# Fitting a nanobody to a defensin-like protein

How can a binder cover exposed hydrocarbon while satisfying the polar groups beside it? The target, a defensin-like protein from Medicago truncatula, poses this problem with a helix bearing aliphatic side chains next to strands that offer charges and backbone hydrogen bonds. Every structure and binding outcome here is predicted, and none comes from experiment.

Target sequence: MANHISNCINLLVILATFASVQLTVEGGQCSEIVNRCQGIRCADICNVLHGKSGLGSFCDEFDACTCLFNQDPSSTNVCIIGAGACGNCDLACCNARCGHQFNGVGACVPNPGTVDRCVCAYKS

Starting nanobody: EVKLVESGGGLVQPGGSLRLSCAASGSISSFSSVGWYRQTPGKQRDLVADIISGRLTKYGDSVKGRFTISRDNTKNTVYLQMNSLKPEDTAVYYCYGLDSFGNDYWGQGTQVTVSS

Modelled complex:
Amino acid sequence: MANHISNCINLLVILATFASVQLTVEGGQCSEIVNRCQGIRCADICNVLHGKSGLGSFCDEFDACTCLFNQDPSSTNVCIIGAGACGNCDLACCNARCGHQFNGVGACVPNPGTVDRCVCAYKS
Amino acid sequence: EVKLVESGGGLVQPGGSLRLSCAASGSISSFSSVGWYRQTPGKQRDLVADIISGRLTKYGDSVKGRFTISRDNTKNTVYLQMNSLKPEDTAVYYCYGLDSFGNDYWGQGTQVTVSS
Repeated sequence: MANHISNCINLLVILATFASVQLTVEGGQCSEIVNRCQGIRCADICNVLHGKSGLGSFCDEFDACTCLFNQDPSSTNVCIIGAGACGNCDLACCNARCGHQFNGVGACVPNPGTVDRCVCAYKS
Repeated sequence: EVKLVESGGGLVQPGGSLRLSCAASGSISSFSSVGWYRQTPGKQRDLVADIISGRLTKYGDSVKGRFTISRDNTKNTVYLQMNSLKPEDTAVYYCYGLDSFGNDYWGQGTQVTVSS
């Protein structure tokens, strides 16, 4: 625990604040699907779940309540977000869309009674 | 593929209690939501109770204070304790789950009838 007291502590505080700002500005944005929007208030749910880390919410065209939030850069959680329909957009198309929008991967997931959904998985 | 099976429905007098169970055939610990909906003939399914992200509970306005949702992750089971039952609680009750990719899972339903 022997450090050069004043200079090392000041440098660590400065580096920690810069690192924290840099990590929260660009990296760390994430998303998750938490419910269907019918019969609920998506914004309220997302606000309770994420609080100060919340970046907003939306209901996509498939009624998926999606929370946007900042996460700790050390998090290993995979982020999930809808990216439209797979109708004329097959698996390769969905995967390309997820790659371009999120640097992630896509899958066409079943949606009973309608077209399959393009769902992206990515890391923040 | 997770399958959801409800049990515990039946006939009960007004003011009575019932406990519904929903057994899942696989792990639901990572599901974004698990809960209960109910439906009367000719109407859409209404929210009864929902556990969101394993930590936020929501109840329909008409059941708040009377119903309690819970789950046992070791048994992959979701429960609905229904107290102070009223005739308007008569419905088919469905177990519901939503996985992290947004796929819906519905049980077959169990009838609850509140009648003297």

Numbering runs sequentially along each chain, without an antibody scheme. The binder's CDR1 loop meets target Ile33 to Asn35, CDR2 covers the helix at Ile45, Val48 and Leu49, and CDR3 reaches Arg36, Ile80 and Arg117. Each variant is made from the best design so far and compared with it. Mutations are always in the binder.

## The polar contacts and loop edges

Changing aspartate 50 to serine and tyrosine 96 to arginine makes binding far less likely, by the model. Asp50 hydrogen-bonds to target Asn35, and Tyr96 grazes target Arg36, but the variant has no reliable pose. Serine may be too short, or the arginines may repel each other. Both mutations are dropped.

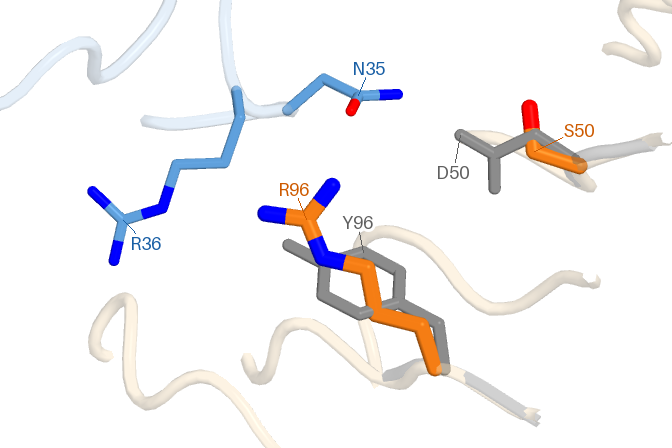
Aspartate 50 to serine and tyrosine 96 to arginine, laid onto the earlier pose near target Asn35 and Arg36, with old side chains gray, new ones orange and target residues blue. The close-ups each come from a single predicted structure, whose polar contacts are dashed; the text goes by what most predictions agree on, which may be fewer bonds.

With leucine 56 to tryptophan and aspartate 104 to tyrosine, predicted binding is also much less likely. Leu56 rests on the target helix and Asp104 forms a salt bridge with target Arg36, whereas the variant cannot be placed confidently. Added bulk or lost charge could be responsible, and neither mutation stays.

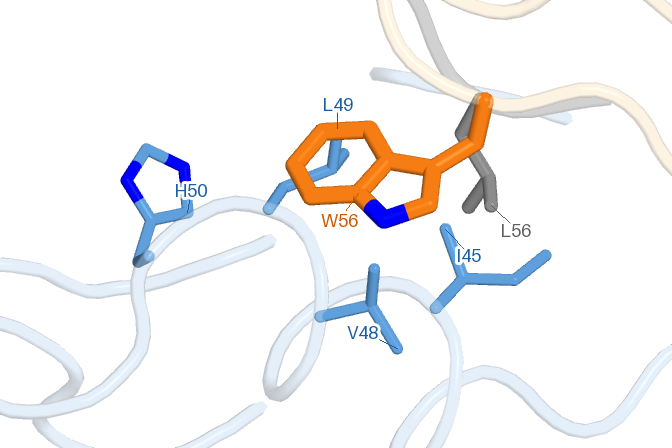
Leucine 56 to tryptophan, laid onto the earlier pose by target Ile45, Val48, Leu49 and His50.

Serine 100 to glutamine is more likely to bind, by the model, and becomes the best design so far. Both side chains only brush target Ile33 and Ile80, so the contacts do not explain the gain.

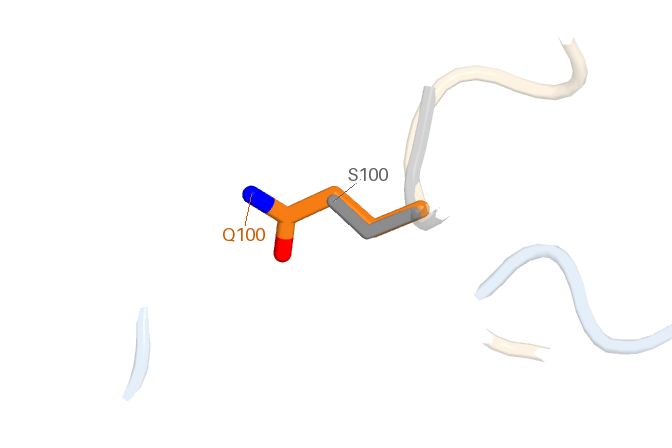
Serine 100 to glutamine, with no target residue close enough to draw.

## The helix and the neighboring strand

Leucine 56 to serine sharply lowers the modelled chance of binding and is discarded. Leucine covers target Ile45, Val48 and Leu49, while serine yields no dependable pose. A small hydroxyl side chain probably cannot shield this hydrophobic patch from water.

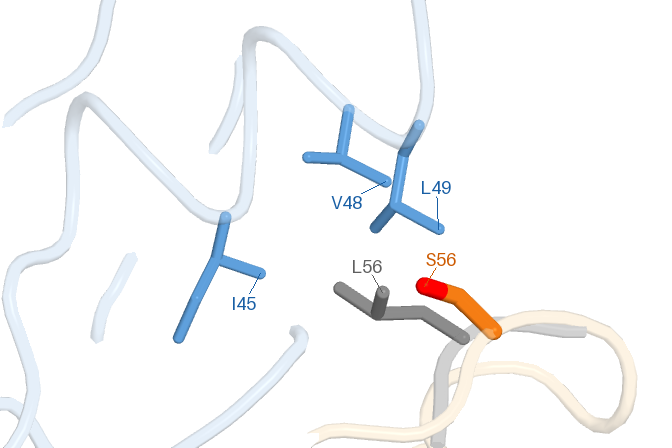
Leucine 56 to serine beside target Ile45, Val48 and Leu49.

For serine 53 to arginine, the model finds binding more likely, and the mutation is kept. Serine touches only target Leu49. Arginine retains that contact, lies against target Val34 and forms a salt bridge with target Glu32. Its hydrocarbon stem and charged tip seem suited to this boundary between nonpolar and acidic surface.

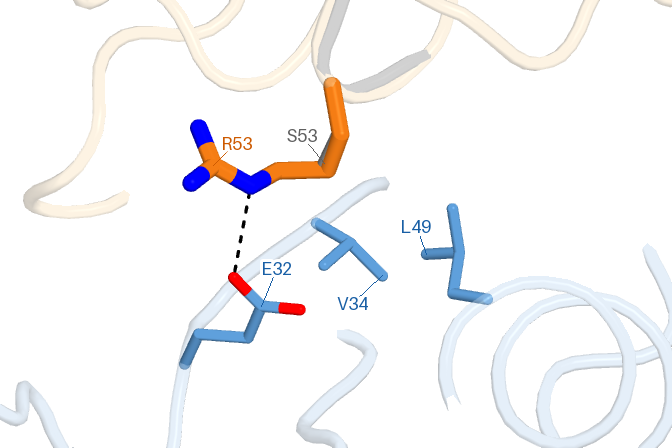
Serine 53 to arginine near target Glu32, Val34 and Leu49, with the old binder laid onto the new pose.

Lysine 58 to methionine leaves the predicted likelihood of binding about the same, so lysine stays. Either residue leans on target Ile45, suggesting that the charge matters little here.

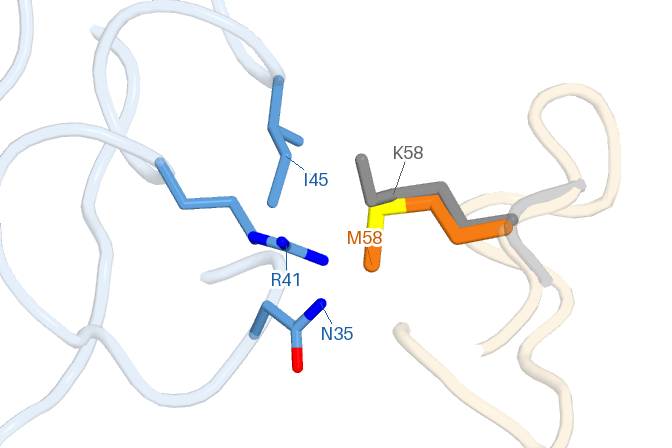
Lysine 58 to methionine near target Asn35, Arg41 and Ile45.

Serine 32 to arginine is far less likely to bind, by the model, and is set aside. Arginine still touches target Val34, but trades serine's hydrogen bond to the target Ile33 backbone for a salt bridge with Glu32. Binder framework residues gain contacts around target Arg36 to Gly39, while binder Arg53 leaves Val34 and hydrogen bonds from binder Arg55 and Phe101 disappear. The long side chain apparently shifts the fit, costing more than its salt bridge supplies.

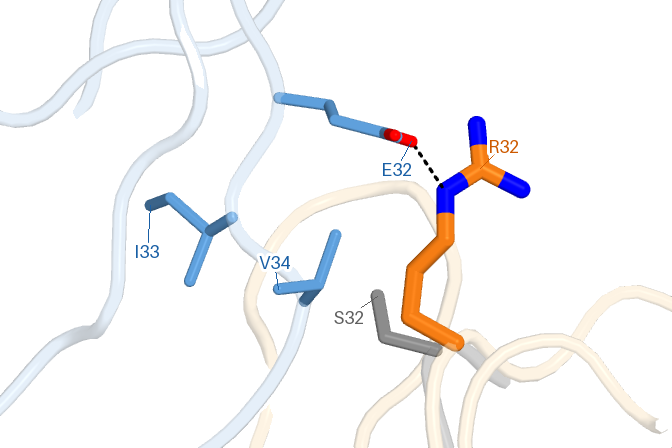
Serine 32 to arginine beside target Glu32, Ile33 and Val34.

## The seam between helix and strands

Swapping isoleucine 52 for phenylalanine makes predicted binding much less likely, so isoleucine remains. It starts out nestled against target Val34 and Ile45, and the variant finds no convincing pose. A rigid ring may be too large for this space.

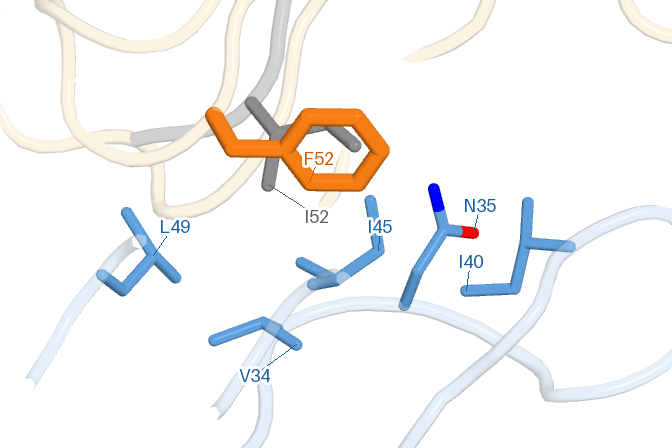
Isoleucine 52 to phenylalanine among target Val34, Asn35, Ile40, Ile45 and Leu49.

Together, aspartate 50 to phenylalanine and glycine 102 to leucine greatly reduce the computed chance of binding, and neither is kept. Phe50 cannot replace the hydrogen bond to target Asn35. Leu102 preserves a backbone bond to target Arg36 and adds packing on Ile33, Arg36, Ala64 and Arg117, but binder Asn103 loses its bond to Arg117. The lost polar contacts may outweigh the packing, though either mutation could be responsible.

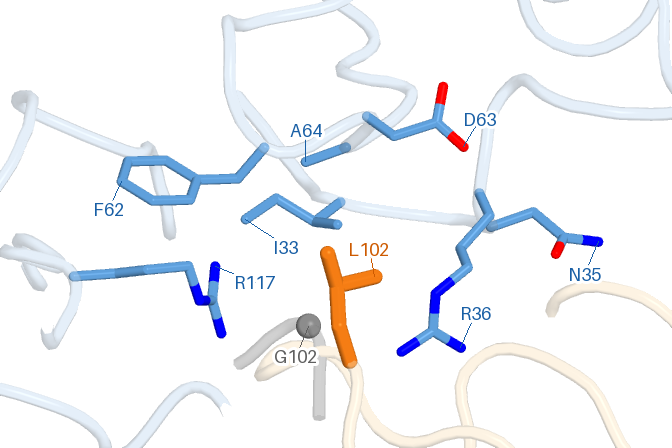
Glycine 102 to leucine near target Ile33, Arg36, Ala64 and Arg117.

Isoleucine 52 to tyrosine is judged far less likely to bind by the model and goes no further. The ring reaches target Asn35, Ile45 and Leu49, but leaves Val34. Despite some new contacts elsewhere, binder Phe101 and Gly102 lose backbone bonds to target Arg117 and Arg36, respectively. As with phenylalanine, bulk seems to disturb the seating of the loops.

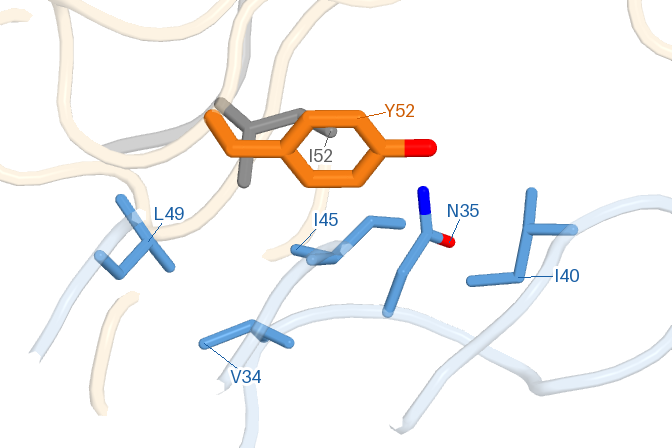
Isoleucine 52 to tyrosine among target Val34, Asn35, Ile45 and Leu49.

## The strand from Glu32 to Arg36

When serine 32 goes to threonine and arginine 53 back to serine, binding becomes much less likely in the model, and both are dropped. Thr32 keeps the backbone bond to target Ile33 and adds packing there. Ser53 gives up target Glu32 and Val34, and binder Asn103 lets go of target Arg117. Losing arginine plausibly contributes, but threonine's own effect is unknown.

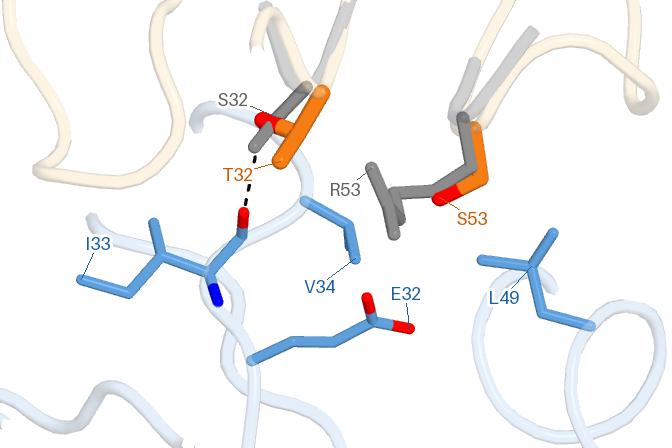
Serine 32 to threonine and arginine 53 to serine near target Glu32, Ile33, Val34 and Leu49.

Leucine 98 to tyrosine with aspartate 99 to asparagine raises the predicted likelihood of binding, and both carry forward. Leu98 contacts only target Asn35, whereas Tyr98 spans Ile33 through Arg36, although binder Gly102 loses its bond to Arg36. Neither residue at 99 has a lasting target contact. The broad ring is a plausible cause, but removing the neighboring charge may also help.

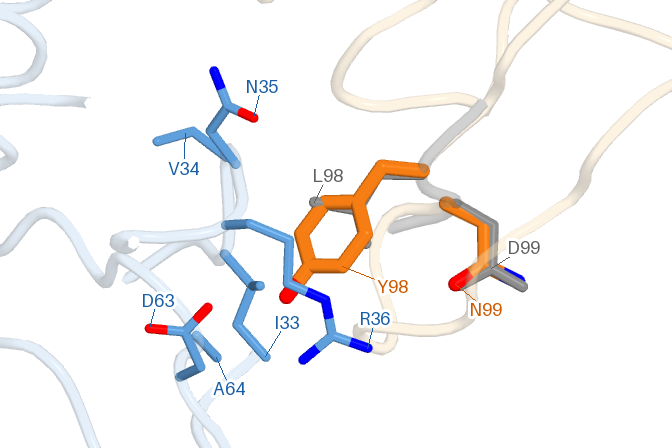
Leucine 98 to tyrosine and aspartate 99 to asparagine near target Ile33 to Arg36.

The model rates tyrosine 98 to glutamate plus glycine 102 to aspartate far less likely to bind, so neither stays. Tyr98 covers the strand and Gly102's backbone bonds to target Arg117, but the variant has no trustworthy pose. Acids might look complementary to the target's arginines, yet these replace the ring and sit near target Asp63.

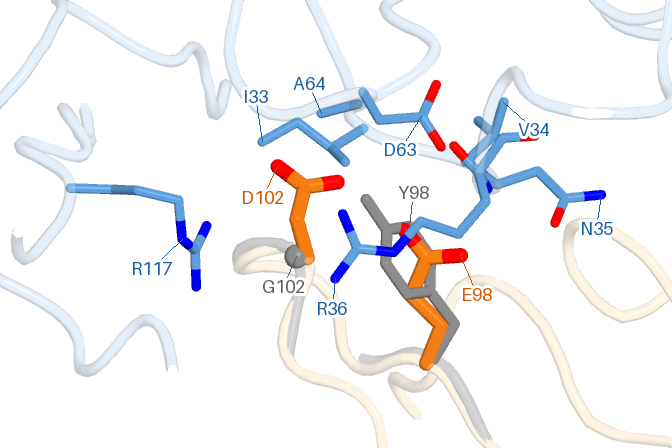
Tyrosine 98 to glutamate and glycine 102 to aspartate, laid onto the earlier pose near target Arg36, Asp63 and Arg117.

Tyrosine 98 to alanine alone makes modelled binding much less likely and is discarded. With a methyl group replacing the ring over target Ile33 to Arg36, no reliable pose emerges. This supports a role for tyrosine's broad surface.

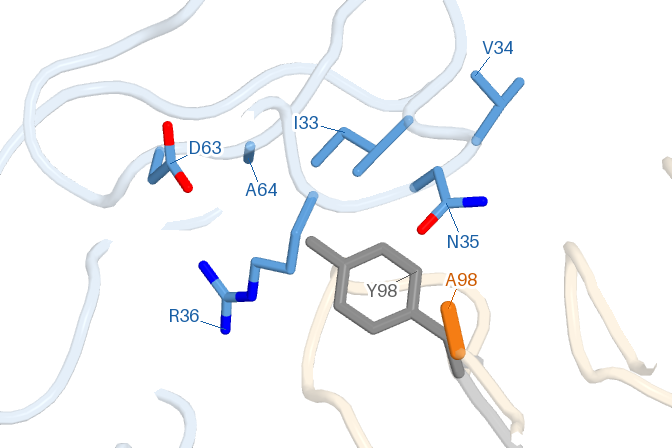
Tyrosine 98 to alanine beside target Ile33 to Arg36.

## The CDR2 and CDR3 surfaces

Isoleucine 52 to aspartate with lysine 58 to leucine is about as likely to bind, by the model, and is not adopted. Ile52 touches target Ile45, while Asp52 meets Leu49 instead and Leu58 firms up lysine's now faint contact with Ile45. Binder Arg53 loses its contacts, Arg55 takes over the salt bridge to target Glu32, and binder Tyr98 and Asn103 gain bonds to the target backbone. These exchanges may offset one another, so position 52 need not always be hydrophobic.

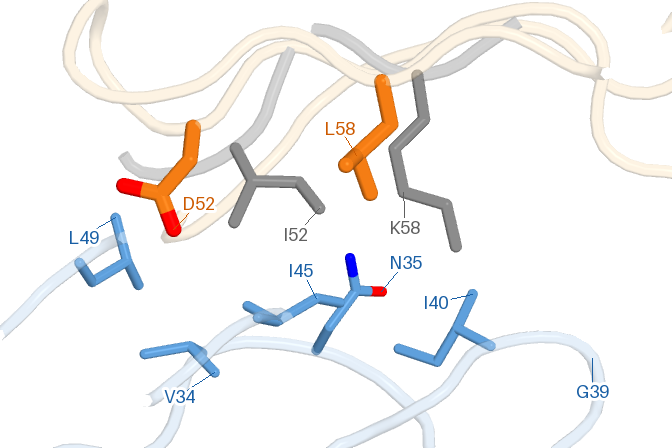
Isoleucine 52 to aspartate and lysine 58 to leucine near target Val34, Ile40, Ile45 and Leu49.

Phenylalanine 101 to valine makes little difference to the computed chance of binding, and phenylalanine stays. Valine exchanges target Ile80 for Val109 while keeping Val119 and the backbone bond to Arg117. This patch appears to accept nonpolar groups of different sizes.

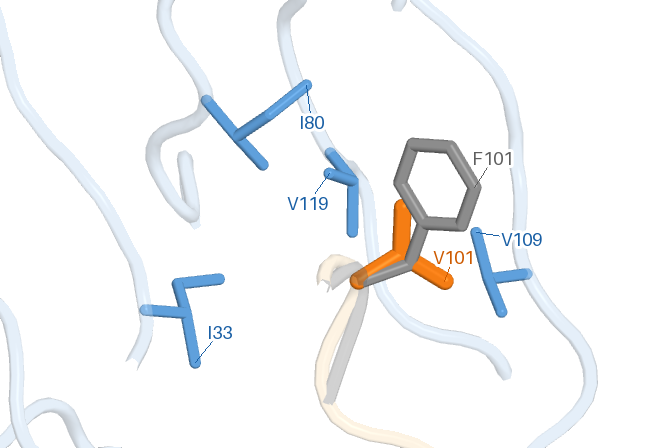
Phenylalanine 101 to valine near target Ile80, Val109 and Val119.

Combining serine 33 to aspartate with tyrosine 98 to isoleucine leaves binding far less likely, by the model, and both are dropped. Ser33 by now only skims target Val34 and Asn35, Tyr98 covers the strand, and the variant cannot be positioned with confidence. Losing the ring may again matter, as may burying a charge.

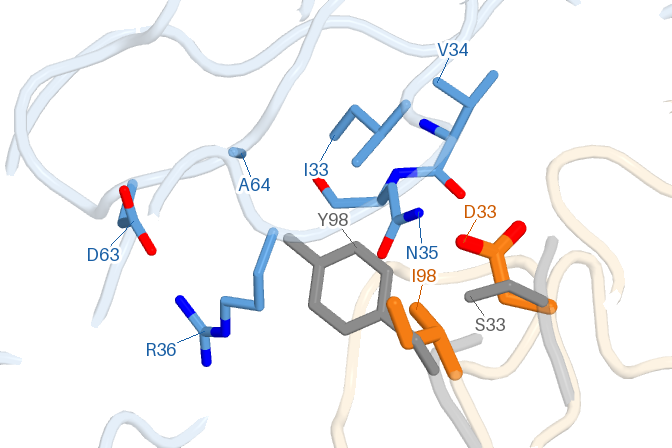
Serine 33 to aspartate and tyrosine 98 to isoleucine, laid onto the earlier pose near target Ile33 to Arg36.

## What the target asks of a binder

The best design carries serine 53 to arginine, leucine 98 to tyrosine, aspartate 99 to asparagine and serine 100 to glutamine. Its interface is confidently predicted, and the model finds it far more likely to bind than the start.

Best design: EVKLVESGGGLVQPGGSLRLSCAASGSISSFSSVGWYRQTPGKQRDLVADIIRGRLTKYGDSVKGRFTISRDNTKNTVYLQMNSLKPEDTAVYYCYGYNQFGNDYWGQGTQVTVSS

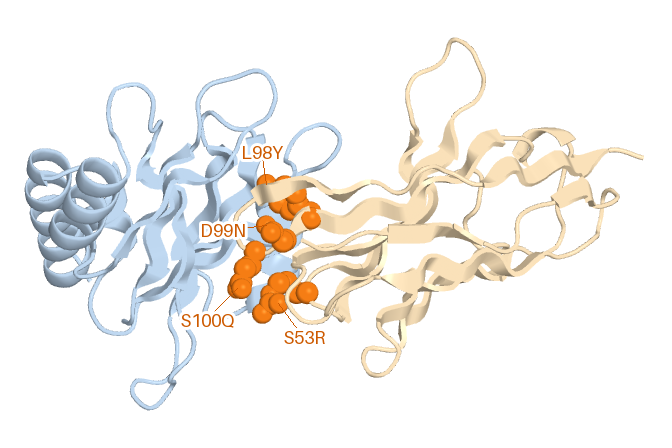
The final complex, with the target pale blue, the binder pale orange and side chains that differ from the start as orange spheres.

The predictions favor leucine at binder position 56 against the helix, a broad tyrosine ring at 98 along the strand, and arginine at 53 reaching over nonpolar residues to target Glu32. They also favor a small backbone-bonding residue at 32 and, for unclear reasons, glutamine at 100. Binder Asp50, Gly102 and Asp104 meet target Asn35, Arg117 and Arg36, respectively, and look worth preserving, though each is changed only alongside another mutation.

Positions 58 and 101 tolerate the nonpolar replacements tried. The predictions argue against aromatic rings at 52, arginine at 32, and small side chains at 56 or 98. On this surface, a new contact seems most useful when the surrounding loops can keep their fit.